# Nanobody design review: a primase C-terminal domain-containing protein

The target was a DNA primase/nucleoside triphosphatase C-terminal domain-containing protein from Enterobacterales, possibly just one domain of it.

Target sequence: MIIRHLLNEFADQNKAKKLLQAQRDSNEALSVKCHSDPLYNFCAYLVSLGEELGMKMGTKNIYPRAPRIYLYHAYLSFMEAYGFERPLTLTKFGDSLPKVMQEYKKDYRKFKTKKGYYYNVNLTDDANEWLPAVPEHLNK

Starting nanobody (VHH): DVQLQASGGGSVQAGGSLRLSCVASQNISRFSLVGWYRQVPGSQRERVALIYSGRTEYAGSVEGRFTISRDNAKNSIYLQMNNLKPEDSAVYYCRAESYLGYWGQGTQVTVSS

Here is the predicted structure of the unmutated complex.
Amino acid sequence: MIIRHLLNEFADQNKAKKLLQAQRDSNEALSVKCHSDPLYNFCAYLVSLGEELGMKMGTKNIYPRAPRIYLYHAYLSFMEAYGFERPLTLTKFGDSLPKVMQEYKKDYRKFKTKKGYYYNVNLTDDANEWLPAVPEHLNK
Amino acid sequence: DVQLQASGGGSVQAGGSLRLSCVASQNISRFSLVGWYRQVPGSQRERVALIYSGRTEYAGSVEGRFTISRDNAKNSIYLQMNNLKPEDSAVYYCRAESYLGYWGQGTQVTVSS
């Protein structure tokens, strides 16, 4: 994917040269980390939003697990689905996310609402590959 | 890599309308988020409108006047701007996110009194 994108941009010689150098170095390193580091792999499923569509952080002790509501629950579900052991603690997860999102050049902020603190991120549709199925509404 | 090319800016009198377009070099159906931001010199870019998984989110200052849409068949993202005000003057940037975030190069909108 990355190499194909870079080749498609050769038509603009000066722009393509600058773009190839900057993006090759950044995207290649991120691609390696995405495939080798579970936290980077998980953060590749996040997009930056405004205030209305964000997620709460959550804790391990909230039951039942709700990975579509709580960011930490989504991370735990991701780790379990792919067989990754020893997920980060909530504290280390929360401390590590800003740096990873910055490396992806994605905005990551906490904001306050009447119902508490939310984060300006949510899951891409690709996360459905590992999210638990939503219970059927007809069988409630 | 994805390139986003914004167009459709220009000068218009207050109360007028403009339609911004952003054409992607690749299939935009891959992006979970597309949108428009704007920037006035000396300020940070601010969100104008987003589409996320079929849902839309607007800045309060443009709600009811601006409409974002996407056309996956044309690899395009649009911003219909109606009832324009001088405070809408800015460079408008399209945005797409999935694995990475991408920006367009911007298109200038100038609204005169």

The site centred on the target's L46–S48 strand and the L49–L53 loop after it. It also took in N122–D126, the Y104–K106 stretch with its two lysines, and the helical residues N27, L30 and A44. Numbering is sequential along each chain, with no antibody scheme applied. However plausible they seem, all structures and binding effects described here were computed, not measured.

Each step altered the best design so far, called the parent. Changed residues always belong to the binder, and their partners are marked as the target's.

## The three CDRs across the site

Step 1 made S32T and L33E in CDR1, where S32 had rested against target T124 and L33 against target V47 and L49. Predicted binding was greatly reduced, and the starting design remained the parent. No reliable pose emerged. Placing a carboxylate against two aliphatic side chains was probably costly, although the threonine may have contributed.

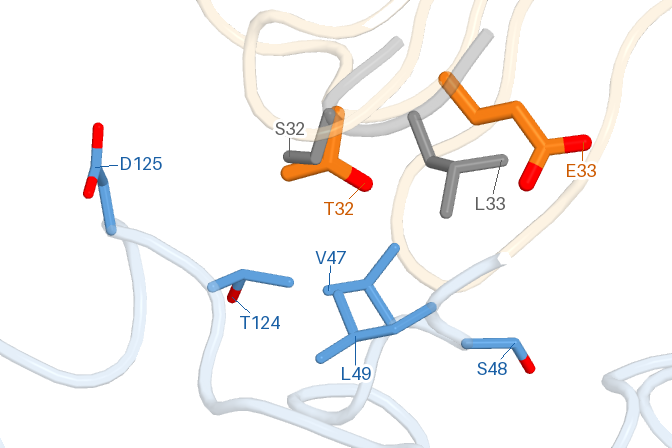
S32T and L33E near target V47, L49 and T124, with old side chains in gray, new ones in orange and target residues in blue. Only one of the repeated predictions is pictured each time, with dashes for its possible hydrogen bonds; the text goes by what most predictions agree on, which may be fewer bonds.

Step 2 combined L50N in CDR2 with S98T in CDR3. L50 had leaned on target L49, and the S98 backbone had hydrogen-bonded to target K106. The variant ranked about level with the parent and was not kept. N50 only grazed target S48–G50, while T98 brushed target K106, T124 and their surroundings. Binder E57, E97 and Y99 also lost contacts, so the contacts do not explain why the ranking held.

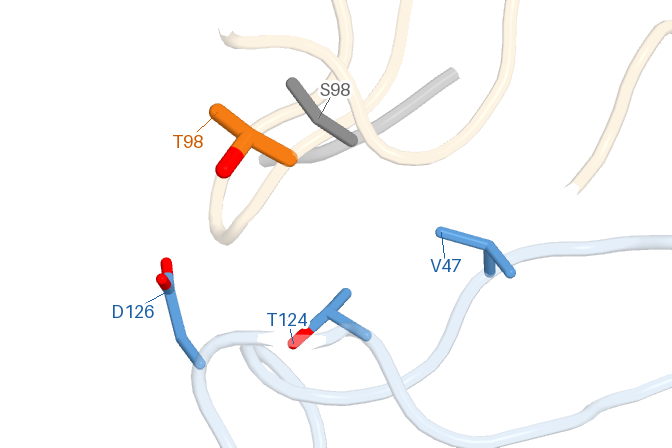
S98T beside target V47, T124 and D126.

Step 3 introduced S53D in CDR2 and Y99D in CDR3. S53 had hydrogen-bonded to target D125. Y99 had lain against target C34, A44 and Y104 and bonded to the backbone of target S31. The modelled interface improved greatly, and this design became the parent.

D99 retained the contact with target A44 and a backbone hydrogen bond to target K106, against which binder E97 now packed. D53 sat against target D125 despite their like charges, while binder L33 and Y52 lost some contacts. An acid at 99 may have suited the nearby target lysines, but no salt bridge appeared, and neither change was tested alone.

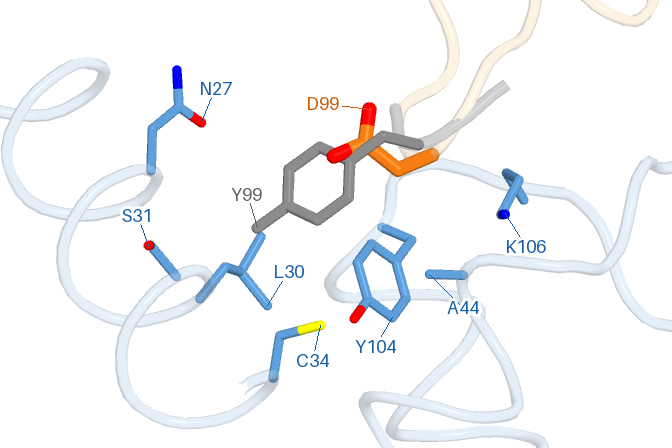
Y99D among target S31, C34, A44, Y104 and K106.

Step 4 shortened two leucines with L33A and L100G. In the parent, L33 touched target V47, and L100 in CDR3 touched target L30 and Y104. The variant ranked far lower and was dropped. It could not be placed with confidence, plausibly because nonpolar packing had been removed at two separate patches.

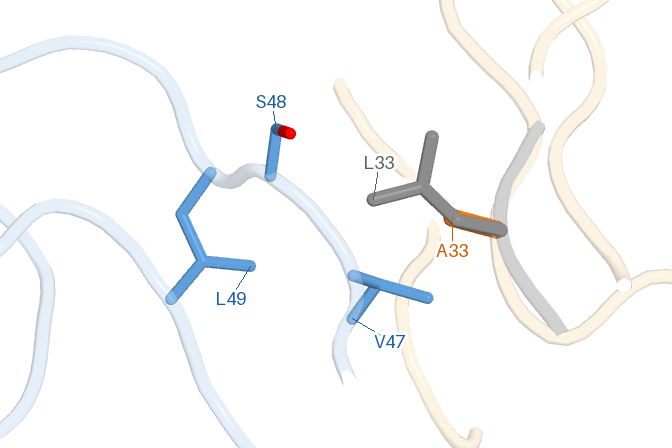
L33A overlaid on the parent's pose, near target V47, S48 and L49.

## Around target T124–D126 and Y104

Step 5 made S32R and L100I, replacing the serine against target T124 and the leucine against target L30 and Y104. Predicted binding was improved, and both changes were carried forward. R32 kept the T124 contact and reached target D126, forming a salt bridge. I100 held the leucine's partners and added target K105, while binder E97 lost its contact with target V47. The new charge pair is an attractive explanation, though the isoleucine's shape may also have helped.

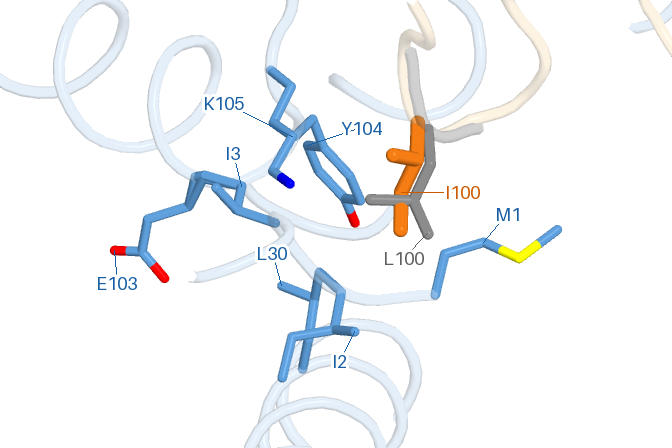
L100I with target L30, Y104 and K105.

Step 6 paired the reversion D53S with D99E. D53 had touched target T124 and D125, bonding to the latter's backbone close to its negative charge. D99 by then touched target A44 and Y104. The design ranked higher and became the parent.

S53 preserved the bond to the target D125 backbone, and E99 kept the same partners as D99. Binder R32 gained a hydrogen bond to the backbone of target A44, and lost its packing against target D126 while keeping the salt bridge. Binder Y52 regained target V47. Relief of charge repulsion at 53 was a likely factor, but it cannot be separated from the longer acid at 99.

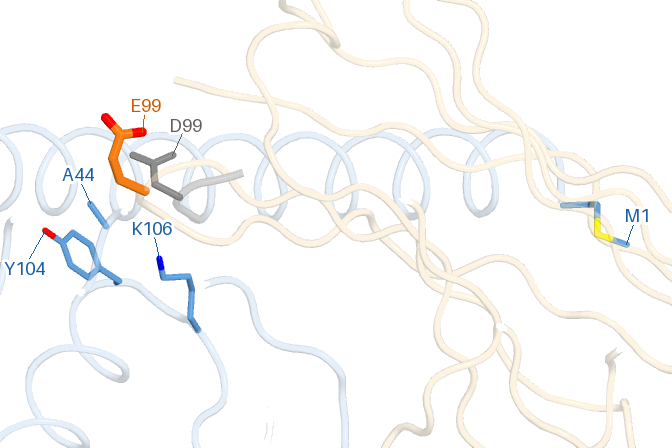
D99E beside target A44, Y104 and K106.

Step 7 tried I100T and Y102M in CDR3. I100 had nestled against target L30 and Y104, whereas Y102 had no consistent partner. The modelled interface deteriorated sharply, and the parent stayed. No dependable pose was found. The smaller, more polar threonine may have covered the nonpolar patch poorly, or Y102 may have supported the loop itself.

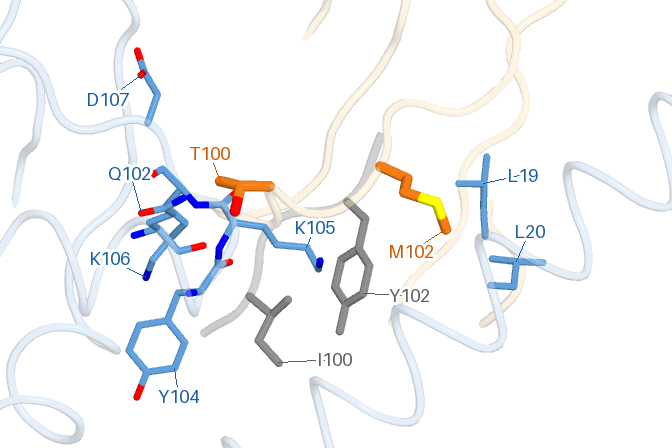
I100T and Y102M overlaid on the parent's pose, near target Y104, K105 and K106.

## CDR2 and CDR1 along the target strands

Step 8 made S53Y and R55K in CDR2. S53 had sat against target D125 and bonded to its backbone, while R55 only skimmed target N122. Predicted binding fell steeply, so neither change was kept. The variant had no trustworthy pose. Since R55K conserved the charge at a marginal contact, crowding by the tyrosine seems the likelier cause.

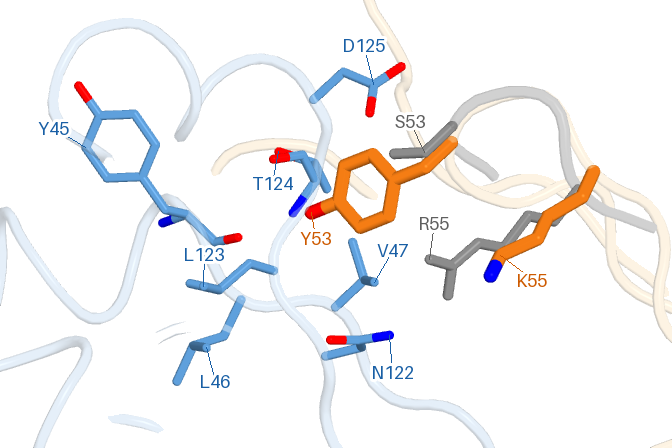
S53Y and R55K overlaid on the parent's pose, beside target N122, T124 and D125.

Step 9 brought in L50H and Y52F. Both original residues had touched target L49, and Y52 also lay against target V47 and N122, hydrogen-bonding to the latter. This design ranked far below the parent and was set aside.

H50 made only glancing contacts. F52 still met target V47 and L49, and now T124, but lacked the hydroxyl and lost target N122. Hydrogen bonds from binder R32, Y37 and S53 to the target backbone also disappeared, suggesting that the pair had shifted how the whole nanobody sat.

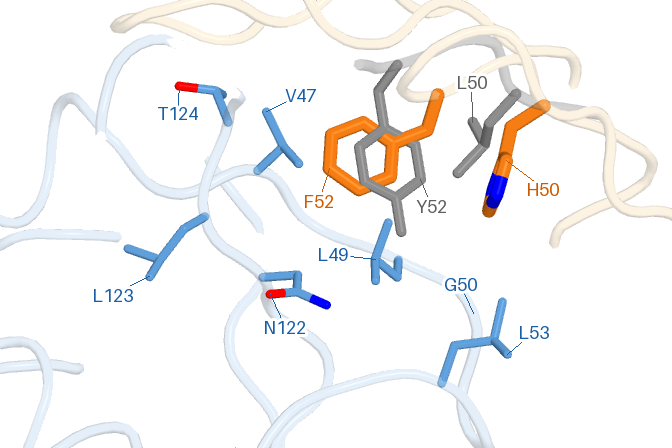
L50H and Y52F with target V47, L49, G50, N122 and T124.

Step 10 changed CDR1 through R32L and L33Y. R32 had engaged target A44, T124 and D126, and L33 had covered target V47. Predicted binding was much reduced, leaving the parent in place. The binding mode was unresolved, but leucine cannot supply arginine's polar bonds, and tyrosine may have been too large at 33.

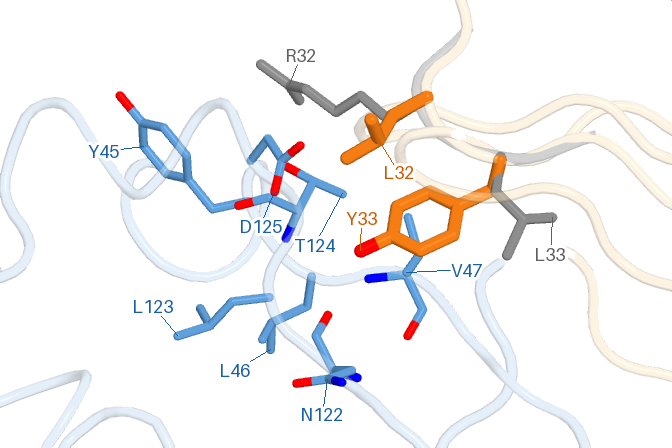
R32L and L33Y overlaid on the parent's pose, near target Y45, V47 and T124.

## The target's Y104 and V47–L49 patches

Step 11 combined I100L with G101S. I100 had contacted target L30 and Y104, and G101 had shared a backbone-to-backbone hydrogen bond with that same tyrosine. The variant ranked far lower and was discarded. It yielded no convincing pose. Earlier parents had tolerated L100, so suspicion falls on G101S: the bond may need glycine's small size or unusual backbone angles.

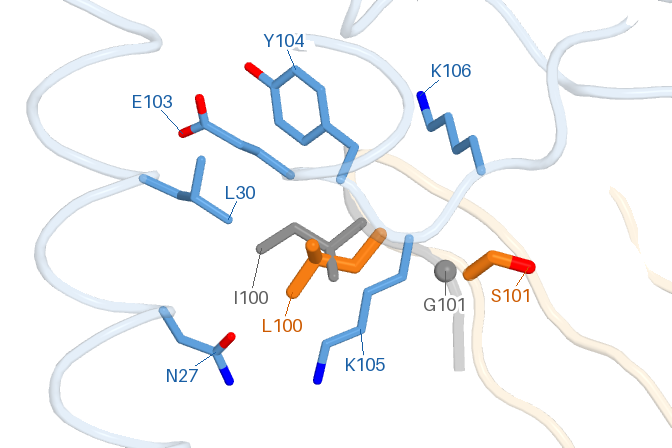
I100L and G101S beside target L30, Y104 and K105.

Step 12 made Y52D and R55L, replacing the ring that spanned target V47, L49 and N122 and the arginine that lightly touched target N122. The modelled interface deteriorated severely, and the parent was retained. Placement was uncertain. Aspartate probably could not replace the ring's nonpolar surface, though losing the charge at 55 may also have mattered.

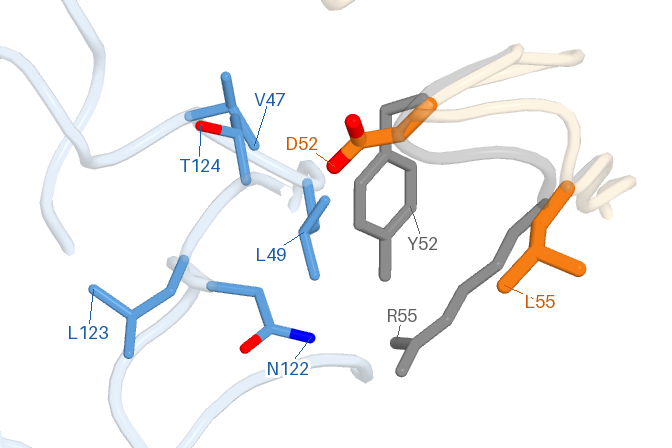
Y52D and R55L overlaid on the parent's pose, with target V47, L49 and N122.

Step 13 introduced I100R and G101A, where the parent packed against target L30 and Y104 and bonded to the latter's backbone. A large drop in predicted binding followed, and the pair was rejected. No reliable complex was obtained. A charge on the nonpolar patch or an added methyl at the glycine could each have been responsible.

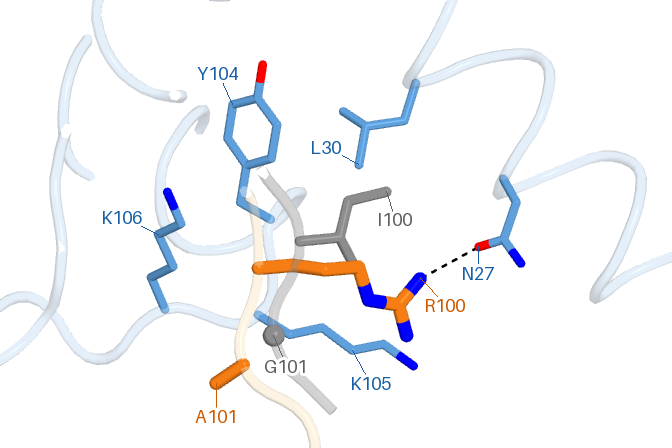
I100R and G101A near target N27, L30 and Y104.

Step 14 installed two aromatics, R32Y and L50F. R32 had bonded to target D126 and the target A44 backbone, and L50 had rested on target L49. The design ranked much lower and was not adopted. Its pose was undetermined. Loss of the salt bridge is a reasonable explanation, perhaps compounded by a bulky ring at 50.

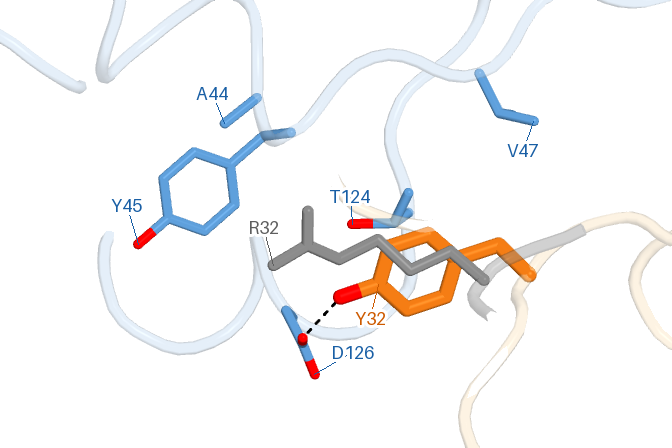
R32Y among target A44, T124 and D126.

Step 15 tested I100Y with G101S, again at the packing against target L30 and Y104 and the adjoining backbone bond. Predicted binding was strongly reduced, and the parent stood. No credible pose resulted. Every replacement of G101 had fared badly, which implicates the glycine, although position 100 always changed alongside it.

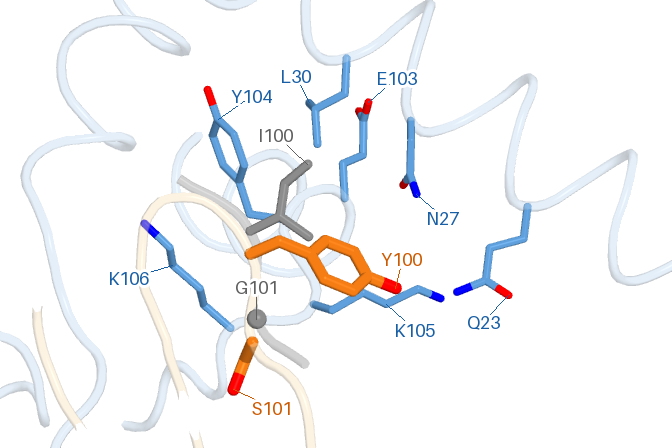
I100Y and G101S with target N27, L30, Y104 and K105.

Step 16 made E97L and Y102S. E97 had hydrogen-bonded to the backbone of target S48 and lain against target S48 and K106, while Y102 had no lasting contact. The modelled interface deteriorated greatly, and the changes were dropped. The variant could not be positioned reliably. Leucine lacks the carboxylate that probably suited this polar spot, but a structural role for Y102 remained possible, as in step 7.

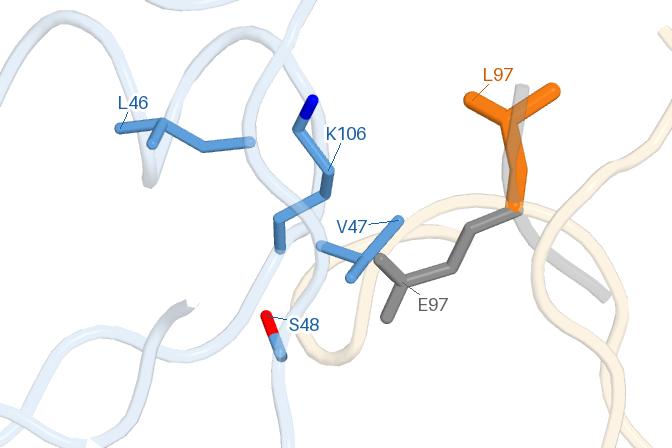
E97L overlaid on the parent's pose, beside target V47, S48 and K106.

## The interface as a whole

The best design came from step 6 and ranked far above the start. It carried S32R, Y99E and L100I, with serine restored at 53, and its interface was predicted with confidence.

Final nanobody: DVQLQASGGGSVQAGGSLRLSCVASQNISRFRLVGWYRQVPGSQRERVALIYSGRTEYAGSVEGRFTISRDNAKNSIYLQMNNLKPEDSAVYYCRAESEIGYWGQGTQVTVSS

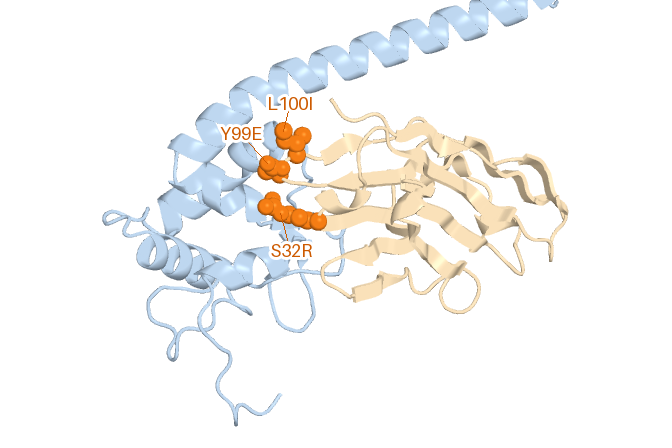
The final complex, with the target in pale blue, the binder in pale orange and side chains that differ from the start as orange spheres.

The predictions favor a binder that covers two nonpolar patches: L33, L50 and Y52 over target V47 and L49, and an aliphatic residue such as I100 against target L30 and Y104. Around these they favor arginine at 32 to pair with target D126, the Y52 hydroxyl for target N122, and a small neutral residue at 53 beside target D125. In CDR3 they favor E97 against target S48, an acid at 99 near target K106, and glycine at 101 for backbone pairing with target Y104. Binder framework residues Y37 and R47 also held the target's L49–L53 loop in the model, with R47 forming a salt bridge to target E52.

The predictions disfavor charged or much smaller residues at 33, 52 and 100, rings at 32, 33, 50, 53 and 100, and any side chain at 101. Position 50 appeared to tolerate asparagine, whereas Y102 is best preserved despite having no steady target contact. Because all changes came in pairs, each of these single-position preferences remains an inference.